# Substitutions in a minibinder against a probable chorismate pyruvate-lyase

The target was a probable chorismate pyruvate-lyase from Pseudomonadota, and the starting design was a 68-residue minibinder with two helices. All structures and binding outcomes here were computed, and none was measured by experiment.

Target sequence: MQSLFGVHWQSSPPADIMPSSALYAWLVDPASLTEKVRSICHQDFSVEVIYHQNHPAPECALSELSIAPGTALLHREVLLCDGQTPLVFASSVLPVPALTGRFADIQNLGTRPLGHWLFAEPVLKRSSMRYVRLASSAALFARLKHLHLENASLPGRKTLFTGADYPFLVSEFFLPTLALRLED

Starting design: MKAIRYVINQAYALAMNVLAKAVQAGVSEEEYKELLRGLKEALSLLEKAFSRLVEEHGEEVEEVKERQ

Here is the predicted structure of the unmutated complex.
Amino acid sequence: MQSLFGVHWQSSPPADIMPSSALYAWLVDPASLTEKVRSICHQDFSVEVIYHQNHPAPECALSELSIAPGTALLHREVLLCDGQTPLVFASSVLPVPALTGRFADIQNLGTRPLGHWLFAEPVLKRSSMRYVRLASSAALFARLKHLHLENASLPGRKTLFTGADYPFLVSEFFLPTLALRLED
Amino acid sequence: MKAIRYVINQAYALAMNVLAKAVQAGVSEEEYKELLRGLKEALSLLEKAFSRLVEEHGEEVEEVKERQ
């Protein structure tokens, strides 16, 4: 999760993405990426859960998430899929103390899309998007080796949802299968 | 059949790298669209060939089986 924090996240999409492309348009669109992906599936849309565990906060997370040292964070990794074809890798970090009341079910979310909670709750406000391109060898993608993305470079975005007791960080990385599907 | 699918996924990654390099090299929007069209056609042909292979050897999707 350390790759989700730090100064390499920028306010504009990667310069090597054609601004007139559908890929660029999707990266900057604040709408639910889950619903947009569902709308372009040829087979059955599904969520594959790769990782869903609580961990002590790393030092790099403390400022951005407004948390104290040792605060438990839920780290959740999923693939948004069209049949057997993964299109998006989502990596989310949520302070466990905020997972109460309306948000308590997030601890046991299963294959339900996190976006439903984030876009359905009026108390939550989305911050401005930040953008990056990460090599597939980055530690953030360590559980994706079965996708065989060697030598890939993945465009990603992140945002904070504020309004709960602590911010929720959501990141989404566009896999090559999605990027190539979006054009025309 | 899964192993072949995984290697095909690398072809998608390479296609995306080609597009990023083309943008870095300063290709026009028209040149970009032509390159993209060619890459998608090549990938489509690869997917069709793999689909025929799966039909000949069984389903691409493996069902979970109970241990015997």
């Amino acid at each position: 999760m350390q790759s989700l924090f730090g100064v390499h996240w920028q306010s504009s999409p990667p310069a090597d993405i054609m601004p007139s492309s559908a890929l660029y348009a999707w990266l900057v669109d604040p709408a639910s990426l889950t619903e947009k992906v569902r709308s372009i599936c040829h087979q059955d849309f599904s969520v594959e859960v790769i990782y869903h565990q609580n961990h002590p906060a790393p030092e790099c997370a403390l400022s951005e998430l407004s948390i104290a040292p040792g605060t438990a964070l839920l780290h959740r990794e999923v693939l948004l899929c069209d049949g057997q074809t993964p299109l998006v890798f989502a990596s989310s970090v949520l302070p466990v103390p905020a997972l109460t009341g309306r948000f308590a079910d997030i601890q046991n979310l299963g294959t339900r899309p996190l976006g439903h909670w984030l876009f359905a709750e009026p108390v939550l406000k989305r911050s401005s998007m930040r953008y990056v391109r990460l090599a597939s060898s980055a530690a953030l993608f360590a559980r994706l080796k079965h996708l065989h993305l060697e030598n890939a470079s993945l465009p990603g975005r992140k945002t904070l949802f504020t309004g709960a007791d602590y911010p929720f960080l959501v990141s989404e990385f566009f896999l090559p299968t999605l990027a190539l599907r979006l054009e025309d | 059949m899964k192993a072949i699918r995984y290697v095909i996924n690398q072809a998608y990654a390479l296609a995306m790298n080609v597009l990023a390099k083309a943008v870095q090299a300063g290709v026009s929007e028209e040149e970009y669209k032509e390159l993209l069209r060619g890459l998608k056609e090549a990938l489509s042909l690869l997917e069709k060939a793999f689909s025929r292979l799966v039909e000949e050897h069984g389903e691409e999707v493996e069902e979970v089986k109970e241990r015997q």

The binder's first helix supplied most of the interface. Near its beginning, Asn9, Gln10 and Asn17 formed hydrogen bonds with the target stretch from Leu147 to Asn151. In the middle, the binder's Tyr12, Ala15 and Met16 lay against a short target helix running through Pro176 to Leu180. At the far end, its Ala20, Val23 and Gln24 met the target loop bearing Asp16 and Met18.

The second helix rested Glu29 and Tyr32 on that same loop and reached the target's C-terminal region with Leu36 and Lys40. Each variant was built on, and compared with, the best design so far, called the template.

## Tyr32Arg

The predicted effect of Tyr32Arg on binding was strongly detrimental. In the template, this tyrosine on the second helix lay against the target's Met18 and Ser21. The variant could not be placed on the target with confidence, so the arginine's contacts were unknown. A flat aromatic ring plausibly covers a methionine better than a flexible, charged chain does. Tyr32 was retained.

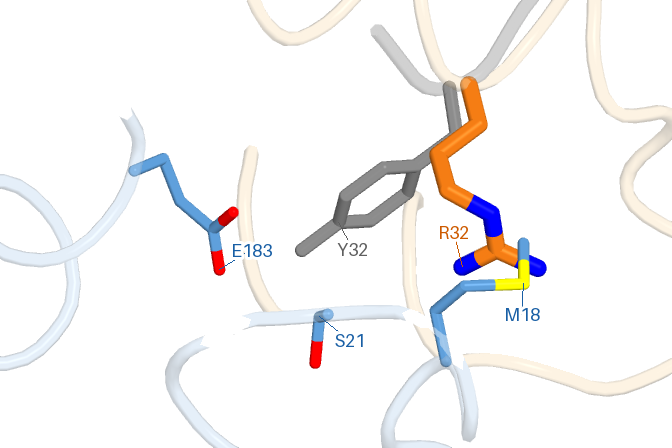
Tyr32Arg, with the variant laid onto the earlier pose near the target's Met18, Ser21 and Glu183; the old side chain is gray, the new one orange and target residues blue. In every panel, a dashed line is a polar contact in that particular model; a bond that most other predictions lack is treated as absent in the text.

## Ala20Gly

Modeled next was Ala20Gly, which appeared to impair binding. The alanine, late in the first helix, had nestled against the target's Asp16. Glycine hardly reached it, and the binder's Gln24 also lost its hydrogen bond to that aspartate. Removing a methyl group leaves a gap, and glycine makes a helix more flexible, so either effect may have contributed. The template kept its alanine.

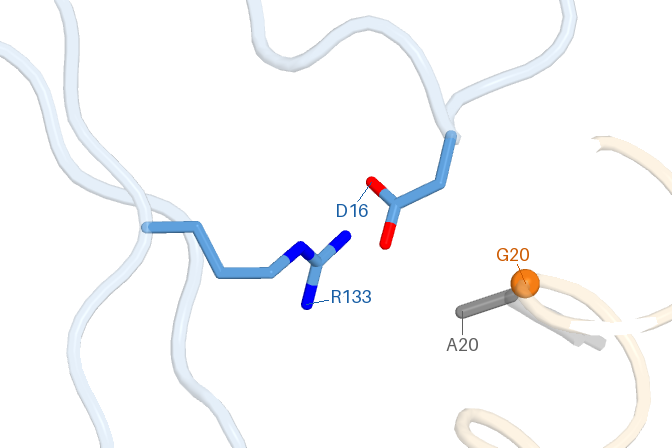
Ala20Gly beside the target's Asp16 and Arg133.

## Lys40Arg

Lys40Arg brought a large predicted improvement. From the second helix, the lysine had formed hydrogen bonds to the backbone of the target's Leu180 and Glu183. Arginine gave up the bond to Glu183, but kept the one to Leu180 and also packed against that leucine.

The end of a helix exposes backbone carbonyls that welcome a positively charged donor. Arginine may have suited this spot because its broad guanidinium group can donate hydrogen bonds while offering a surface for packing. This variant became the template.

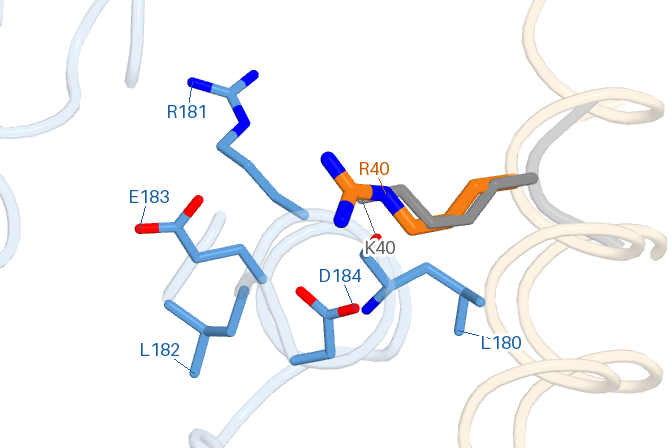
Lys40Arg beside the target stretch from Leu180 to Asp184.

## Gln24Tyr

In the computational screen, Gln24Tyr was predicted to leave binding essentially unchanged. The glutamine had touched the target's Asp16 and formed a hydrogen bond with it, whereas tyrosine found no lasting partner. At the other end of the first helix, the binder's Tyr6 left the target's His148 for Gln84 and Pro86, and its Arg5 also met Gln84. The binder's Arg40 stopped packing against Leu180. Gains and losses may have cancelled, and the substitution was not adopted.

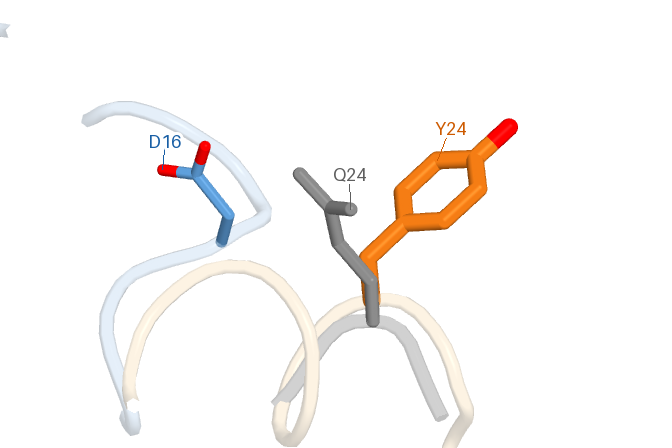
Gln24Tyr near the target's Asp16.

## Tyr6Lys + Gln24Arg

The computed effect of Tyr6Lys + Gln24Arg on binding was favorable. Early in the first helix, lysine lay against the target's His148 just as tyrosine had. At position 24, arginine stayed against the target's Asp16 and replaced the glutamine's hydrogen bond with a salt bridge. The binder's Arg40 also gained contact with the target's Arg181.

Pairing a positive charge with the aspartate is an attractive explanation, but neither substitution was tested alone, so the credit belongs to the pair. Both entered the template.

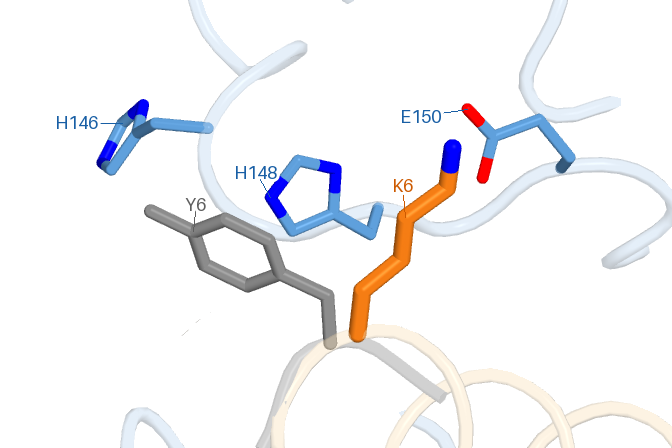
Tyr6Lys near the target's His146, His148 and Glu150.

## Leu19Phe

When Leu19Phe was modeled, it appeared to impair binding severely. This leucine on the first helix had only grazed the target's Asp16 and Leu180, yet with phenylalanine no reliable bound arrangement emerged. The contacts alone did not explain so large a loss. A rigid ring may have crowded the interface or disturbed the packing between the binder's helices. Leu19 stayed.

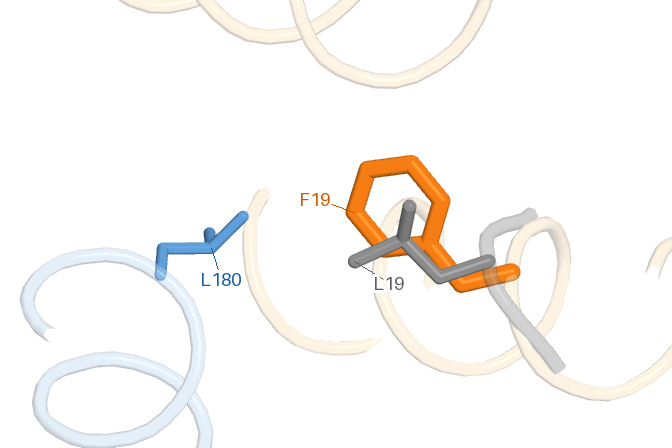
Leu19Phe near the target's Leu180.

## Ala11Leu

Ala11Leu was a probable wash for binding. Although position 11 lay in the first helix, neither side chain made sustained contact with the target. The binder's Arg40 lost its contact with Arg181 at no evident cost. Extra hydrophobic surface presumably offered little without anything on the target to cover, and the template was unchanged.

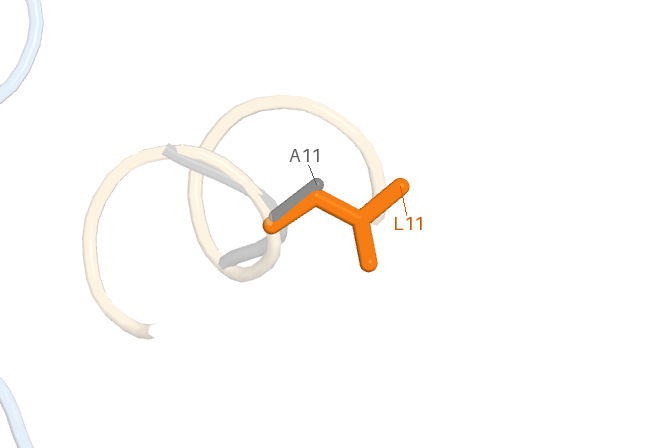
Ala11Leu, with no target residue close enough to be drawn.

## Ala13Val

Ala13Val was predicted to strengthen binding. The alanine, in the first helix, had touched the target's Ala152, and valine kept that contact while reaching Leu149 as well. The binder's Gln10 gained hydrogen bonds to the backbone of His148 and Glu150, and its Leu19 settled against Leu180.

Valine probably filled a small hydrophobic space beside the target loop, helping neighboring residues sit more closely. Unlike position 11, this position had a nonpolar partner within reach. The substitution was carried forward.

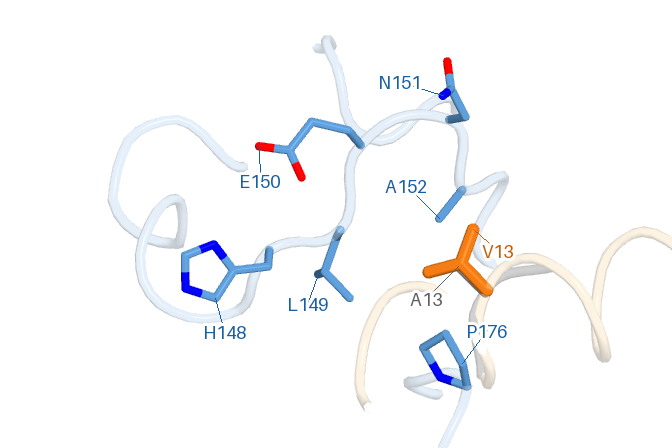
Ala13Val beside the target loop from His148 to Ala152, with Pro176 also drawn.

## Tyr12Ala

The modeled effect of Tyr12Ala on binding was detrimental. The tyrosine had spread across Pro176, Thr177 and Leu180 on the short target helix, while alanine merely brushed the proline and leucine. The binder's Leu19 and Arg40 also stopped packing against Leu180, and Arg40 no longer packed against Glu183.

The binder's Met16 gained contact with Leu180, and Arg40 formed a salt bridge with Asp184, but these apparently could not replace the broad cover of the ring. Tyr12 was kept.

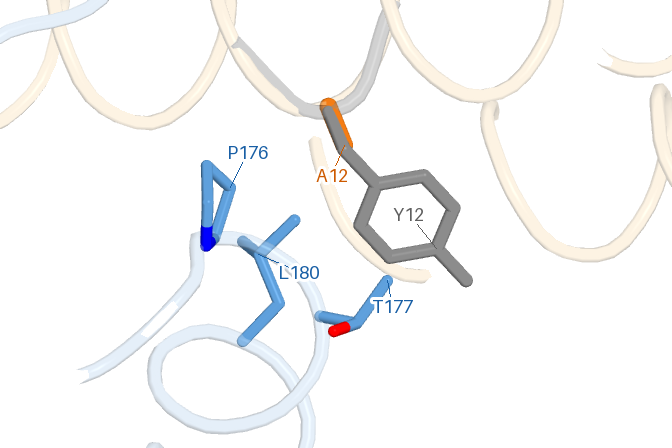
Tyr12Ala beside the target's Pro176, Thr177 and Leu180.

## Tyr12Ala + Met16Val

The model of Tyr12Ala + Met16Val also pointed to impaired binding. Alanine again scarcely reached the target helix. One turn along the binder, valine kept the methionine's contact with Pro176 but exchanged Ala179 for Leu180, while the binder's Leu19 lost its hold on that leucine. Since Tyr12Ala was already unfavorable alone, the missing ring could account for the result, and valine did not rescue it. The pair was set aside.

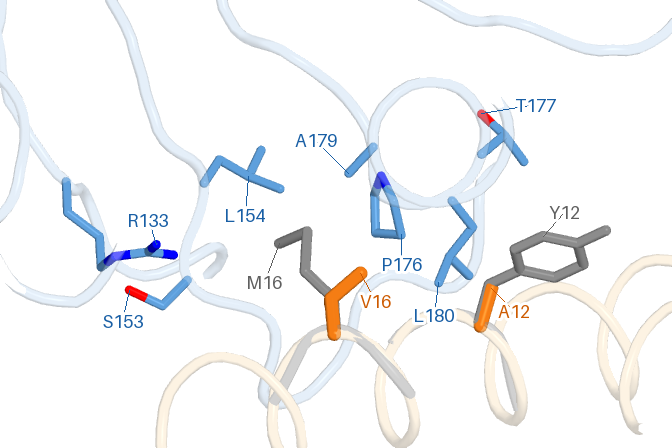
Tyr12Ala + Met16Val near target residues including Pro176, Thr177, Ala179 and Leu180.

## Lys65Gly

Lys65Gly probably made no difference to binding. The position lay near the binder's C-terminus, where neither lysine nor glycine engaged the target. In contrast to the glycine at position 20, this one removed no interface contact, which likely explains the tolerance. It was not adopted.

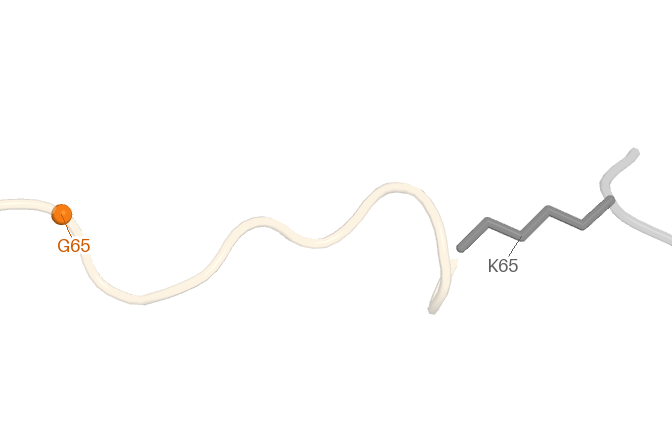
Lys65Gly, with the old binder laid onto the new pose and no target residue close enough to be drawn.

## Leu36Lys + Leu43Ala

The screen predicted little change in binding for Leu36Lys + Leu43Ala, both in the second helix. Leu36 had only skimmed the target's Leu180 and Leu182. Lysine there formed hydrogen bonds to the backbone of Ala179 and Leu182, lay against Leu180 and Asp184, and made a salt bridge with the aspartate. The binder's Lys33 also packed against Asp184.

Meanwhile, shortening Leu43 removed most of its contact with Leu180, and the binder's Leu19 slipped off that residue too. Polar gains may have offset hydrophobic losses, although the separate effects were not tested. The template stood.

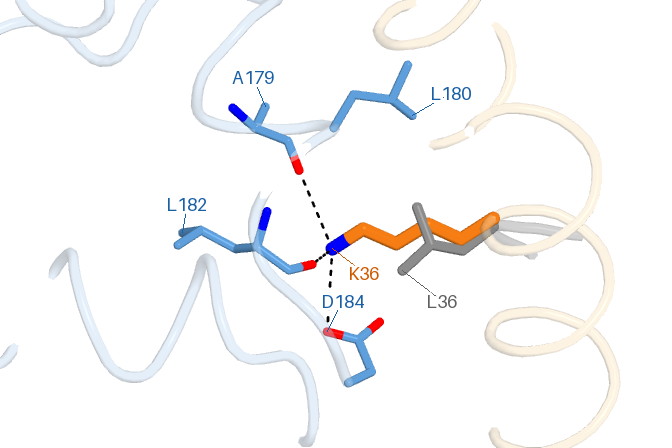
Leu36Lys near the target's Ala179, Leu180, Leu182 and Asp184.

## Met16Val + Lys65Gly

The computed effect of Met16Val + Lys65Gly on binding was neutral. Valine again touched the target's Pro176 and Leu180, where methionine had touched Pro176 and Ala179, and position 65 remained out of contact. Because Lys65Gly was neutral alone, this suggested that position 16 accepts either hydrophobic side chain. It also supported Tyr12Ala as the cause of the loss in Tyr12Ala + Met16Val. Neither substitution was kept.

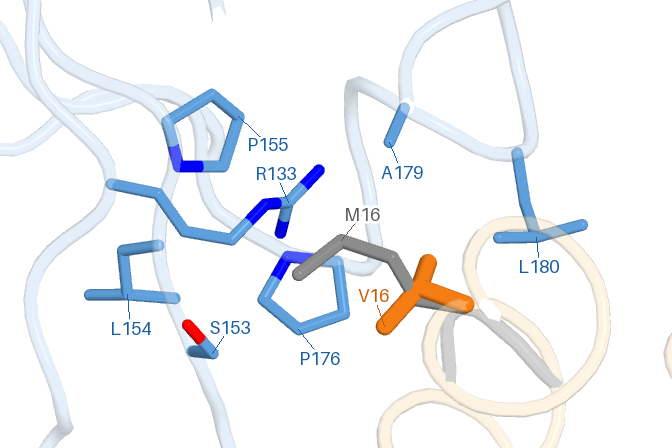
Met16Val near target residues including Pro155, Pro176, Ala179 and Leu180.

## Asn9Ala + Arg40Phe

As modeled, Asn9Ala + Arg40Phe appeared to impair binding. The asparagine had lain against the target's Leu147 and formed a hydrogen bond with its backbone, whereas alanine simply touched His148. In this template, Arg40 bonded to the backbone of Leu180, packed against Leu180 and Glu183, and formed a salt bridge with the glutamate. Phenylalanine only rested on Asp184.

The binder's Met16 gained contact with Leu180, but its Leu19 lost that contact and its Tyr32 left the target's Ser21. Both substitutions removed hydrogen-bond donors facing the target backbone, so either or both could have been responsible. The pair was discarded.

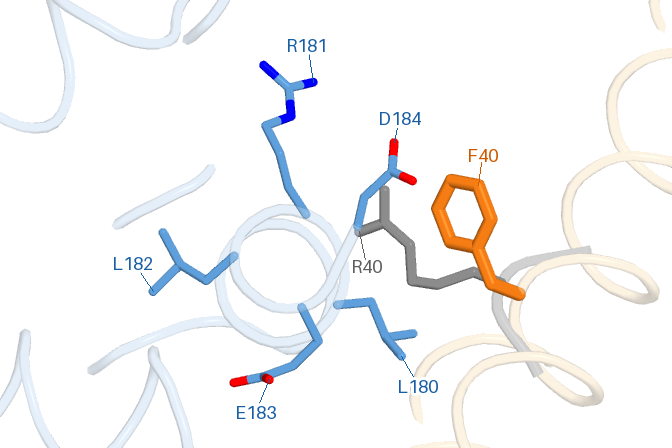
Arg40Phe beside the target stretch from Leu180 to Asp184.

## Val23Arg + Leu39Phe

Val23Arg + Leu39Phe produced a large predicted impairment. The valine had fitted against the target's Asp16 and Met18, but arginine left that loop and only brushed Asp184. In the second helix, phenylalanine lost the leucine's faint contact with Leu180.

The whole binder shifted. Its Ala15 and Leu19 came off Leu180, and its Gln10 lost the bond to the Glu150 backbone, despite new contacts from Gln10 to His148 and from Arg5 to the target's Gln84. Added bulk may have prevented the original fit, though the two substitutions could not be judged separately. Neither was retained.

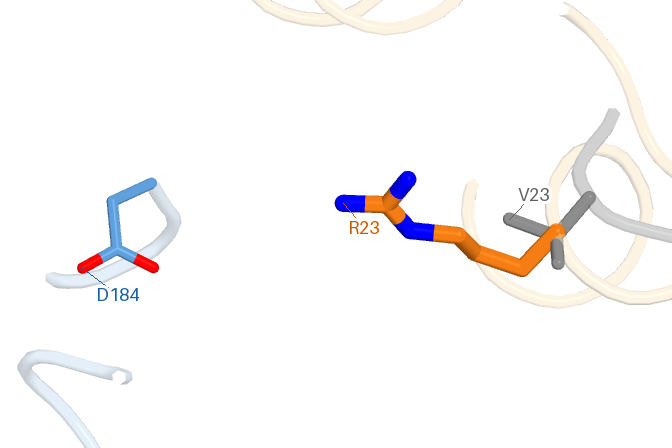
Val23Arg near the target's Asp184, with the old binder laid onto the new pose.

## Ser51Ala

Ser51Ala was predicted to leave binding about the same. Neither residue at this position in the second helix made steady contact with the target. Alanine generally favors helices more than serine does, but no benefit was apparent here, and the template kept its serine.

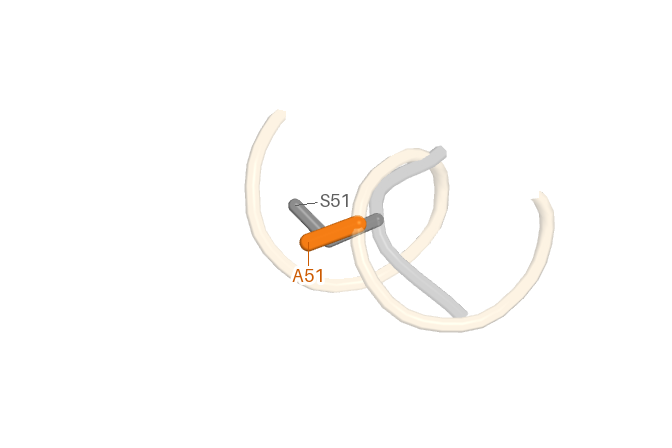
Ser51Ala, with no target residue close enough to be drawn.

## The resulting design

The best design combined Tyr6Lys + Ala13Val + Gln24Arg + Lys40Arg. It was predicted to bind far better than the starting design, and its interface was modeled with confidence.

Final design: MKAIRKVINQAYVLAMNVLAKAVRAGVSEEEYKELLRGLREALSLLEKAFSRLVEEHGEEVEEVKERQ

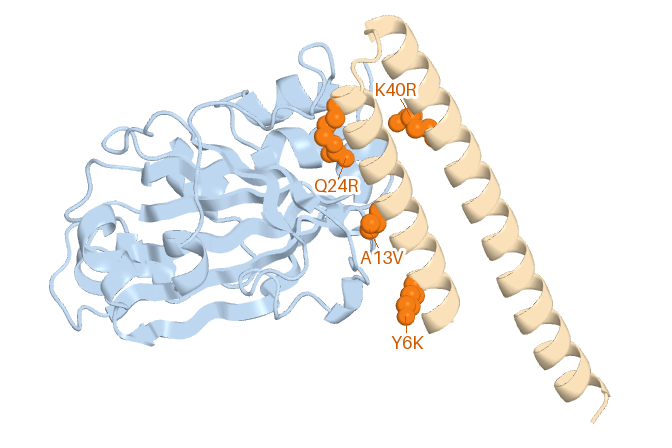
The whole final complex, with the target pale blue, the binder pale orange and side chains that differ from the start shown as orange spheres.

## What the predictions favor for this target

The predictions favor hydrophobic cover over the target helix from Pro176 to Leu180. The binder's Tyr12 supplied a broad ring there, supported by Ala15, Leu19 and Leu43, while position 16 accepted methionine or valine. Where that helix ends, they favor arginine at binder position 40, able to meet both the Leu180 backbone and the acidic Glu183.

Along the target's Leu147 to Ala152, they favor a compact hydrophobic valine at binder position 13, flanked by the hydrogen-bonding Asn9, Gln10 and Asn17. At the target loop bearing Asp16 and Met18, they favor keeping the binder's small Ala20 and Val23 and its aromatic Tyr32. Arg24 provided a complementary charge there, although its predicted benefit was seen only together with Lys6.

The models argue against trimming binder positions 12 or 20, placing arginine at 32 or phenylalanine at 19, enlarging 23 and 39 together, or removing the polar groups at 9 and 40 together. Substitutions at 11, 51 and 65, which lay out of contact with the target, offered no predicted gain.